User: The target is an anti-sigma factor antagonist from Dactylosporangium: MTDGIATGTVGGCVVVTPTGALDVATSPELHSLLHQTLDDGETRLVLDLSQVDFIDSTALRVLVSIHKRLREGGGFAVVCPHARIRRIFDLTALDRVLTLTDTVDEALEALSRPQP

The starting binder is a nanobody: EVQLLESGGGLVQPGGSLRLSCAASGFTFSVYDMSWVRQAPGKGPEWVSGILAVLGSTYYARSVKGRFTISRDNSKNTLYLQMNSLRAEDTAVYYCARSILRIGYGGVGVDVDYRGQGTLVTVSS

Structure prediction before any mutation:
């Protein structure tokens, strides 16, 4: 069990919700959890940052690694409702790479849509 | 034993250009974010520009945006700063730094855990 990171399944997606800081101390645990989830066969993943109050660029490496694994045949969405926290994605142009939404419901909808 | 060694500083006229280099050793350069920080005479340090390990994304202080370009060559463990359209207020010691971009309660910040000895840039007619 990973302290400070809640997981659940909603609408056929795994929703992972870390709490507090995503930094050099906590990013390795998040990395392991997310990659294990994909190793277990899950293909649709939502990372919910609504409970995060501190983020640094070590966490961005984790997010990019998940994005790359799910680019072909899967789906990855990041919920980031707080404009202050969202700034790291804007500053780094990762908002052009990652799917960012304001709510979990929006993320689930983005990942549930069938493609031709 | 992190080591960062800057070079390329010197005397240049306003409007001129310089390219700074920073040779890095003692750590896996390609997985760390890097920055340039400068310190003008009699002033505190000022963050200038950063480049992420992920995707090579770059970001700049407002005072230098459009004039300076940060880059890295991971095969040579080298960080660069191309400085164009130099002004007298750019006169400072420039430091190569290993850094982390963060956003927290105090807003946007860049934490530096190692920096080099610096290279002096003087912009004067």
């Amino acid at each position: 069990m990973t302290d400070g990171i809640a997981t659940g399944t909603v609408g056929g997606c795994v929703v992972v919700t870390p709490t507090g800081a995503l930094d050099v101390a906590t990013s390795p645990e998040l990395h392991s959890l997310l990659h294990q989830t994909l190793d277990d066969g899950e293909t649709r993943l939502v990372l919910d940052l609504s409970q995060v109050d501190f983020i640094d660029s070590t966490a961005l490496r984790v997010l990019v690694s998940i994005h790359k694994r799910l680019r072909e045949g899967g789906g990855f969405a990041v919920v980031c409702p707080h404009a202050r926290i969202r700034r790291i994605f804007d500053l780094t142009a990762l908002d052009r790479v990652l799917t960012l939404t304001d709510t979990v419901d929006e993320a689930l909808e983005a990942l549930s849509r069938p493609q031709p | 034993e992190v080591q960062l060694l800057e070079s390329g500083g010197g005397l240049v006229q306003p409007g001129g250009s310089l390219r700074l280099s920073c040779a890095a050793s003692g750590f896996t350069f390609s997985v760390y974010d890097m920055s340039w920080v400068r310190q003008a005479p009699g002033k505190g340090p000022e963050w200038v520009s950063g480049i992420l390990a992920v995707l090579g994304s770059t970001y700049y202080a407002r005072s230098v945006k459009g004039r300076f370009t940060i880059s890295r060559d991971n095969s040579k463990n080298t960080l660069y700063l191309q400085m164009n359209s130099l002004r007298a207020e750019d006169t400072a010691v420039y430091y190569c730094a290993r850094s982390i971009l963060r956003i927290g309660y105090g807003g946007v910040g860049v934490d530096v855990d190692y920096r080099g000895q610096g290279t002096l840039v003087t912009v004067s007619s």

Where do they meet?

Reply: Numbering runs sequentially along each chain, without an antibody scheme. The binder's CDR3 follows target residues D53 to T58, which include a short strand, and reaches the helix bearing R84, I88 and L91. CDR1 hydrogen-bonds to target S57 and R61, while CDR2 rests against target R61, V64 and T92. All structures, gains and losses described here are computed estimates, not measurements.

User: With that design as the template, what does Y32Q+L52R do?

Reply: Binder Y32 grazes target R61, and L52 rests against target T92. Predicted affinity is far lower, with no reliable binding pose. A long, charged arginine may fit poorly in place of leucine, though either substitution could be responsible.

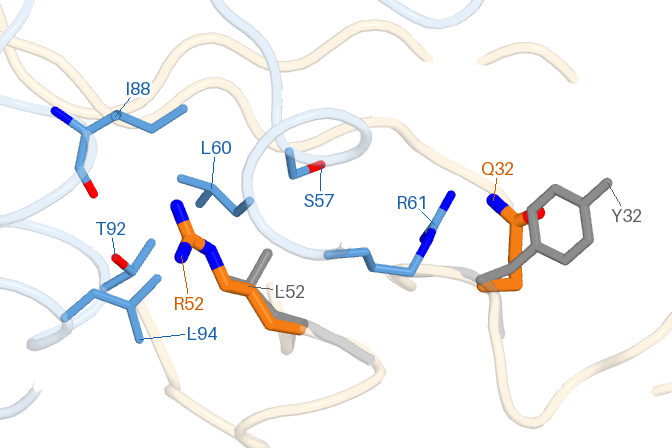
Y32Q+L52R is overlaid on the template's pose near target R61 and T92, with old side chains gray, new ones orange and target residues blue. The close-ups each come from a single predicted structure, whose polar contacts are dashed; a bond that most other predictions lack is treated as absent in the text.

User: What about L101H+Y105F?

Reply: In CDR3, L101 touches target I88 and hydrogen-bonds through its backbone to target S57. Binder Y105 touches and hydrogen-bonds to target D53. The variant underperforms badly in silico and cannot be placed with confidence. Putting a polar ring beside isoleucine and removing tyrosine's hydroxyl are both plausible costs.

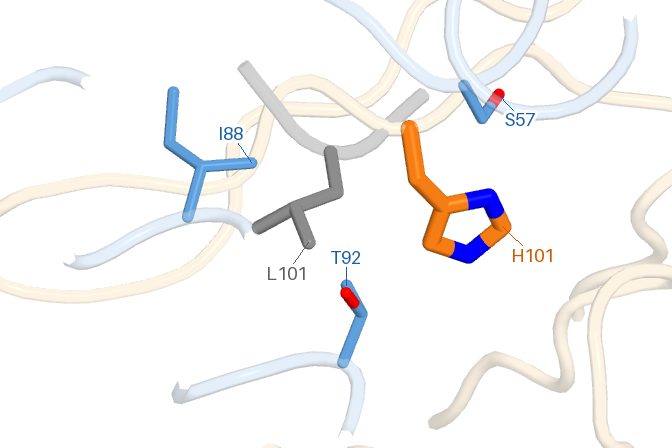
L101H is shown with target S57, I88 and T92.

User: And R102K+I103W?

Reply: Binder R102 lies against target F54 and D56. Binder I103 pairs its backbone with target I55 and contacts target R84, I85, R87 and I88. This is expected to be a much weaker binder, and no dependable pose emerges. Tryptophan may be too bulky between strand and helix, although the lysine could also contribute.

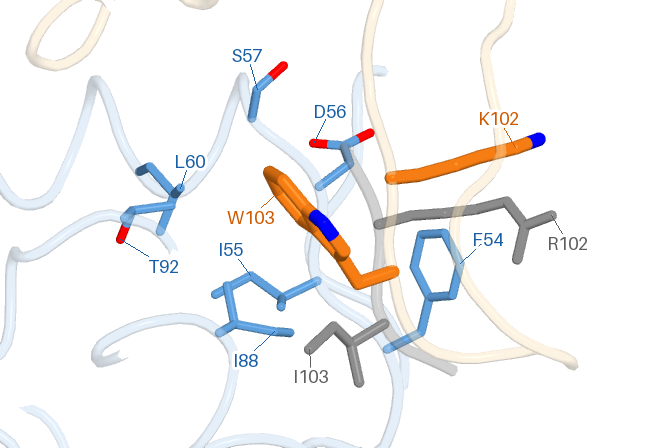
R102K+I103W appears with target F54, I55, D56 and I88.

User: How does D33E+V108P fare?

Reply: D33 in CDR1 hydrogen-bonds to target S57, and V108 in CDR3 touches target L91. The pair is expected to enhance affinity and becomes the template. Both new residues keep the same partners, so contacts alone do not explain the gain. Glutamate may reach more comfortably, or proline may steady the loop.

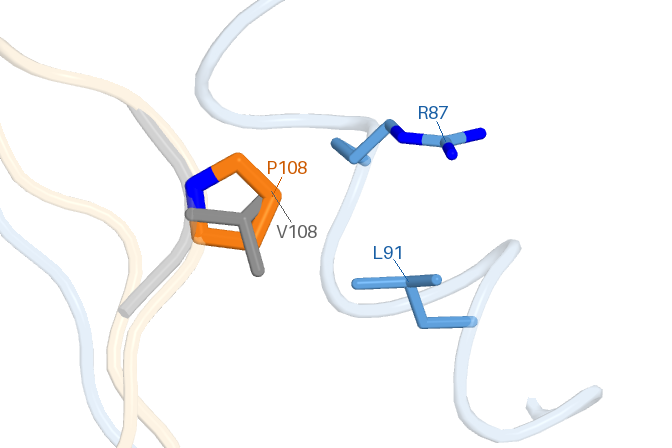
V108P is shown beside target R87 and L91.

User: What happens with R102Y+G104S?

Reply: Binder R102 contacts target F54 and D56, while the G104 backbone hydrogen-bonds to target R84. Predicted affinity is lower, so the template stays. Y102 keeps arginine's partners, but S104 touches target F54 and loses the bond to R84, which binder Y105 now leans on. The loop may need glycine's flexibility to make that bond, though the two substitutions are not separated here.

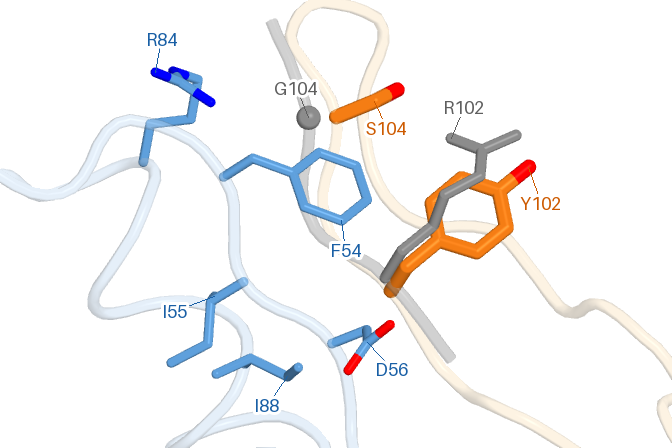
R102Y+G104S appears with target F54, D56 and R84.

User: What about L101D+R102F?

Reply: Binder L101 meets target S57 and I88, and R102 covers target F54 and D56. These substitutions are expected to reduce affinity sharply, leaving no trustworthy pose. Burying aspartate's charge beside isoleucine is a likely cost, while phenylalanine's share is unclear.

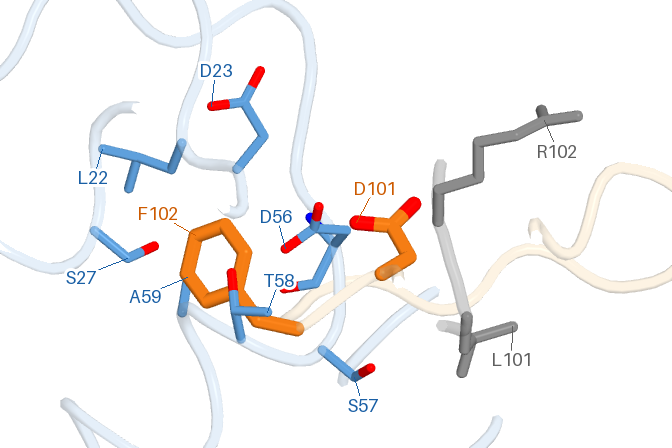
L101D+R102F is overlaid on the template's pose near target D56, S57 and T58.

User: And E33Y alone?

Reply: Binder E33 hydrogen-bonds to target S57. With tyrosine there, predicted affinity is much lower and the binding geometry is uncertain. Aspartate and glutamate both make this bond, which suggests the position suits a carboxylate better than a large aromatic ring.

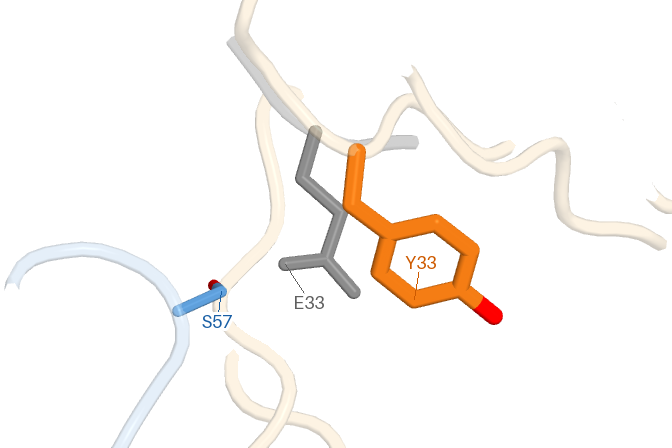
E33Y is shown beside target S57.

User: How does L52H+Y105R compare?

Reply: Binder L52 touches target T92, and Y105 hydrogen-bonds to target D53. The variant is expected to be a far weaker binder, with no convincing pose. Histidine may disturb leucine's nonpolar packing, or arginine may fit poorly despite the acidic residue nearby.

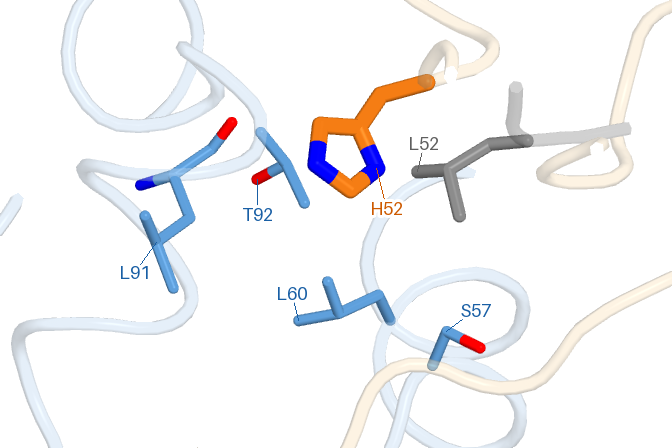
L52H appears with target S57, L60, L91 and T92.

User: What does V31D+R102Y do?

Reply: In CDR1, the V31 backbone hydrogen-bonds to target R61, while binder R102 lies on target F54 and D56. This variant outperforms the template in silico and replaces it. D31 keeps the backbone bond and adds a salt bridge to target R61. Y102 retains arginine's partners, and binder I100 loses contact with target T58. Charge pairing is a plausible source of the gain, since R102Y also appears in a variant that underperforms, but neither substitution is tested alone.

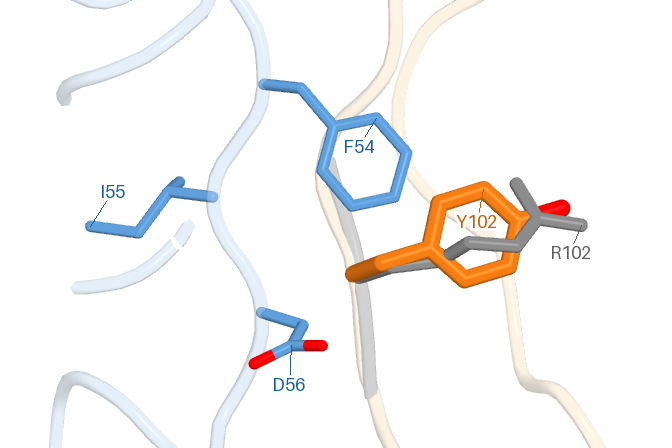
R102Y is shown with target F54, I55 and D56.

User: What about L101D by itself?

Reply: Binder L101 still bonds through its backbone to target S57 and rests on target I88. The substitution is expected to reduce affinity greatly, and the complex cannot be modelled reliably. Aspartate therefore carries a penalty without R102F, probably because a short, charged side chain cannot replace leucine's hydrophobic packing.

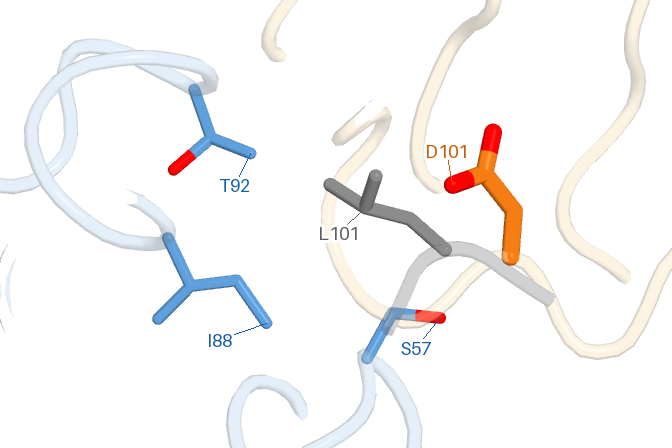
L101D is overlaid on the template's pose near target S57, I88 and T92.

User: And I100L+Y102W?

Reply: Binder I100 touches target D56, and Y102 touches both F54 and D56 on the target. The variant underperforms in silico and is not kept. Its contacts are unchanged and offer no explanation, though different branching or a larger ring might fit the strand less well.

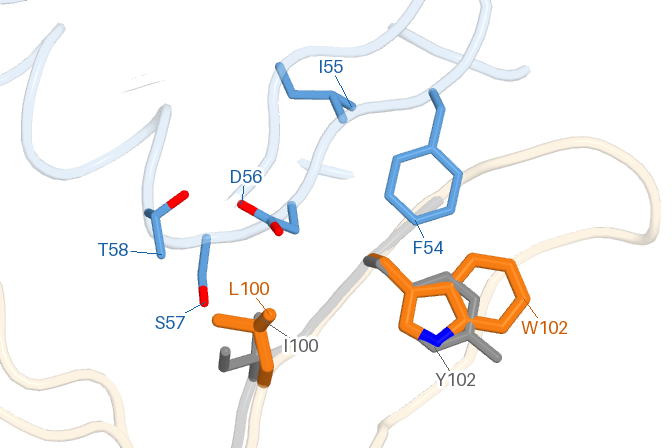
I100L+Y102W appears with target F54, D56 and T58.

User: How does Y59V+I103L fare?

Reply: Y59 in CDR2 leans on target T92, while binder I103 sits between target I55 and the helix from R84 to I88. Predicted affinity is far lower, with no well-defined pose. Valine may be too short to reach its partner, or leucine's shape may crowd the helix.

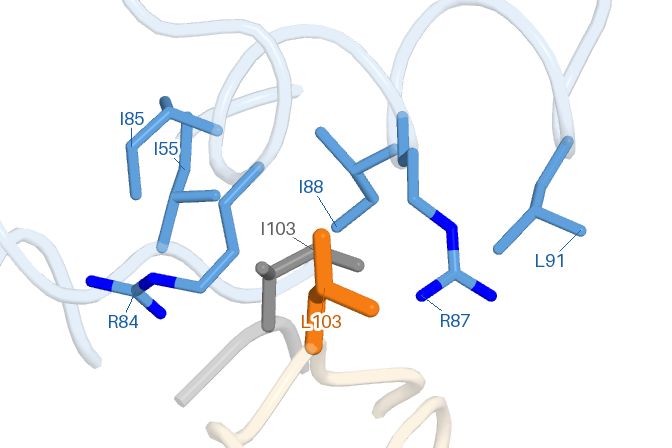
I103L is shown with target I55, R84, I85, R87 and I88.

User: What happens with E33Y+Y102G?

Reply: Binder E33 bonds to target S57, and Y102 covers target F54 and D56. This is expected to be a much weaker binder, and its placement is unresolved. E33Y already causes a large predicted loss alone, so any added cost of removing the ring at 102 is unknown.

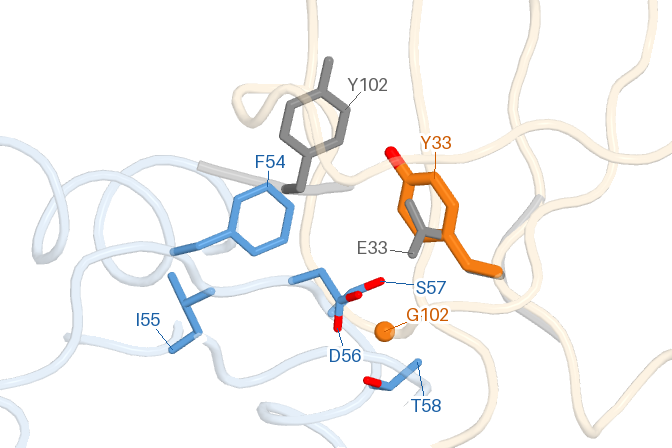
E33Y+Y102G is overlaid on the template's pose near target F54, D56 and S57.

User: What about L55K+L101W?

Reply: L55 in CDR2 contacts target V64 and V97, and binder L101 meets target S57 and I88. The variant underperforms by a wide margin in silico and yields no credible pose. Lysine brings charge to a nonpolar patch and tryptophan may overfill leucine's space, so either could be the cause.

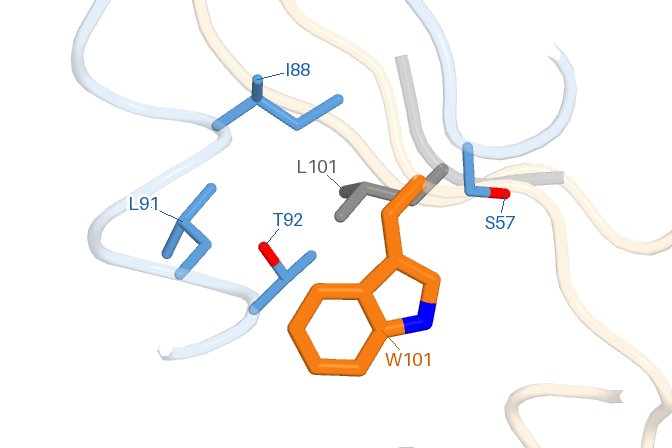
L101W appears with target S57, I88, L91 and T92.

User: And I103A?

Reply: Binder I103 pairs its backbone with target I55 and nestles against that residue and target R84, I85, R87 and I88. Alanine is expected to enhance affinity, and this variant becomes the template. A103 keeps the backbone pairing and the I88 contact. Binder G104 and Y105 gain backbone-to-backbone hydrogen bonds with target R84 and D53 respectively, while Y105 gives up its earlier bond and packing with D53. A smaller side chain seems to let the loop settle along the strand. That fits the predicted losses with leucine and tryptophan here, though each comes with another substitution.

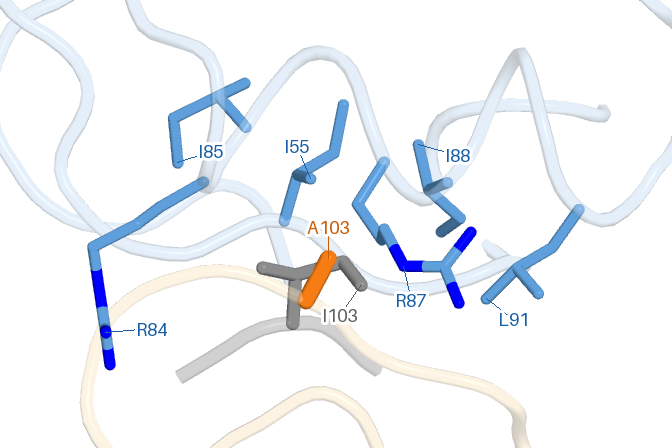
I103A is shown with target I55, R84, I85, R87 and I88.

User: Which design is best overall?

Reply: The one carrying V31D+D33E+R102Y+I103A+V108P: EVQLLESGGGLVQPGGSLRLSCAASGFTFSDYEMSWVRQAPGKGPEWVSGILAVLGSTYYARSVKGRFTISRDNSKNTLYLQMNSLRAEDTAVYYCARSILYAGYGGPGVDVDYRGQGTLVTVSS

Its predicted affinity is far higher than the starting design's, and its interface is modelled with confidence. In this model, binder P108 touches target R87, and binder D31 keeps its backbone bond to target R61 without the salt bridge, so that charge pairing is uncertain.

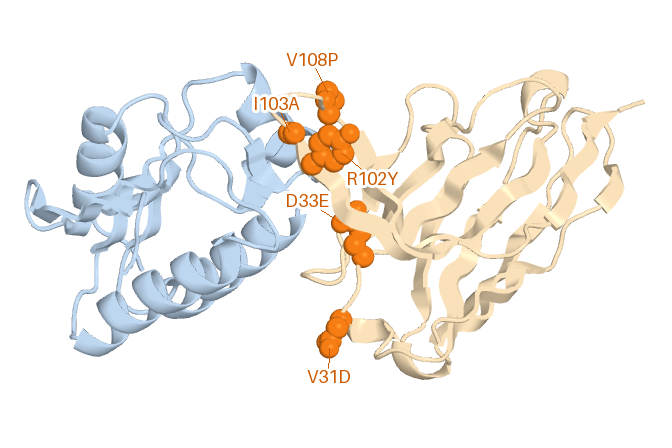
The whole final complex shows the target in pale blue and the binder in pale orange, with side chains that differ from the start as orange spheres.

User: What does this target want from a binder?

Reply: The predictions favor a CDR3 whose backbone hydrogen-bonds to target D53, I55, S57 and R84. On the binder, that goes with leucine at 101 against target I88, a small alanine at 103 and probably glycine at 104. Tyrosine or arginine at 102 can cover target F54 and D56, and the best design also has I100, Y105 and P108.

Around this core, they favor an acidic residue at binder 33 for target S57, and possibly another at 31 near target R61. In CDR2, they favor retaining L52 and Y59 against target T92, and nonpolar V54 and L55 near target V64.

The clearest things to avoid are aspartate at binder 101 and tyrosine at 33. Paired substitutions also suggest caution with bulky rings at 101 or 103, leucine at 103, serine at 104, and polar or charged replacements for the CDR2 leucines.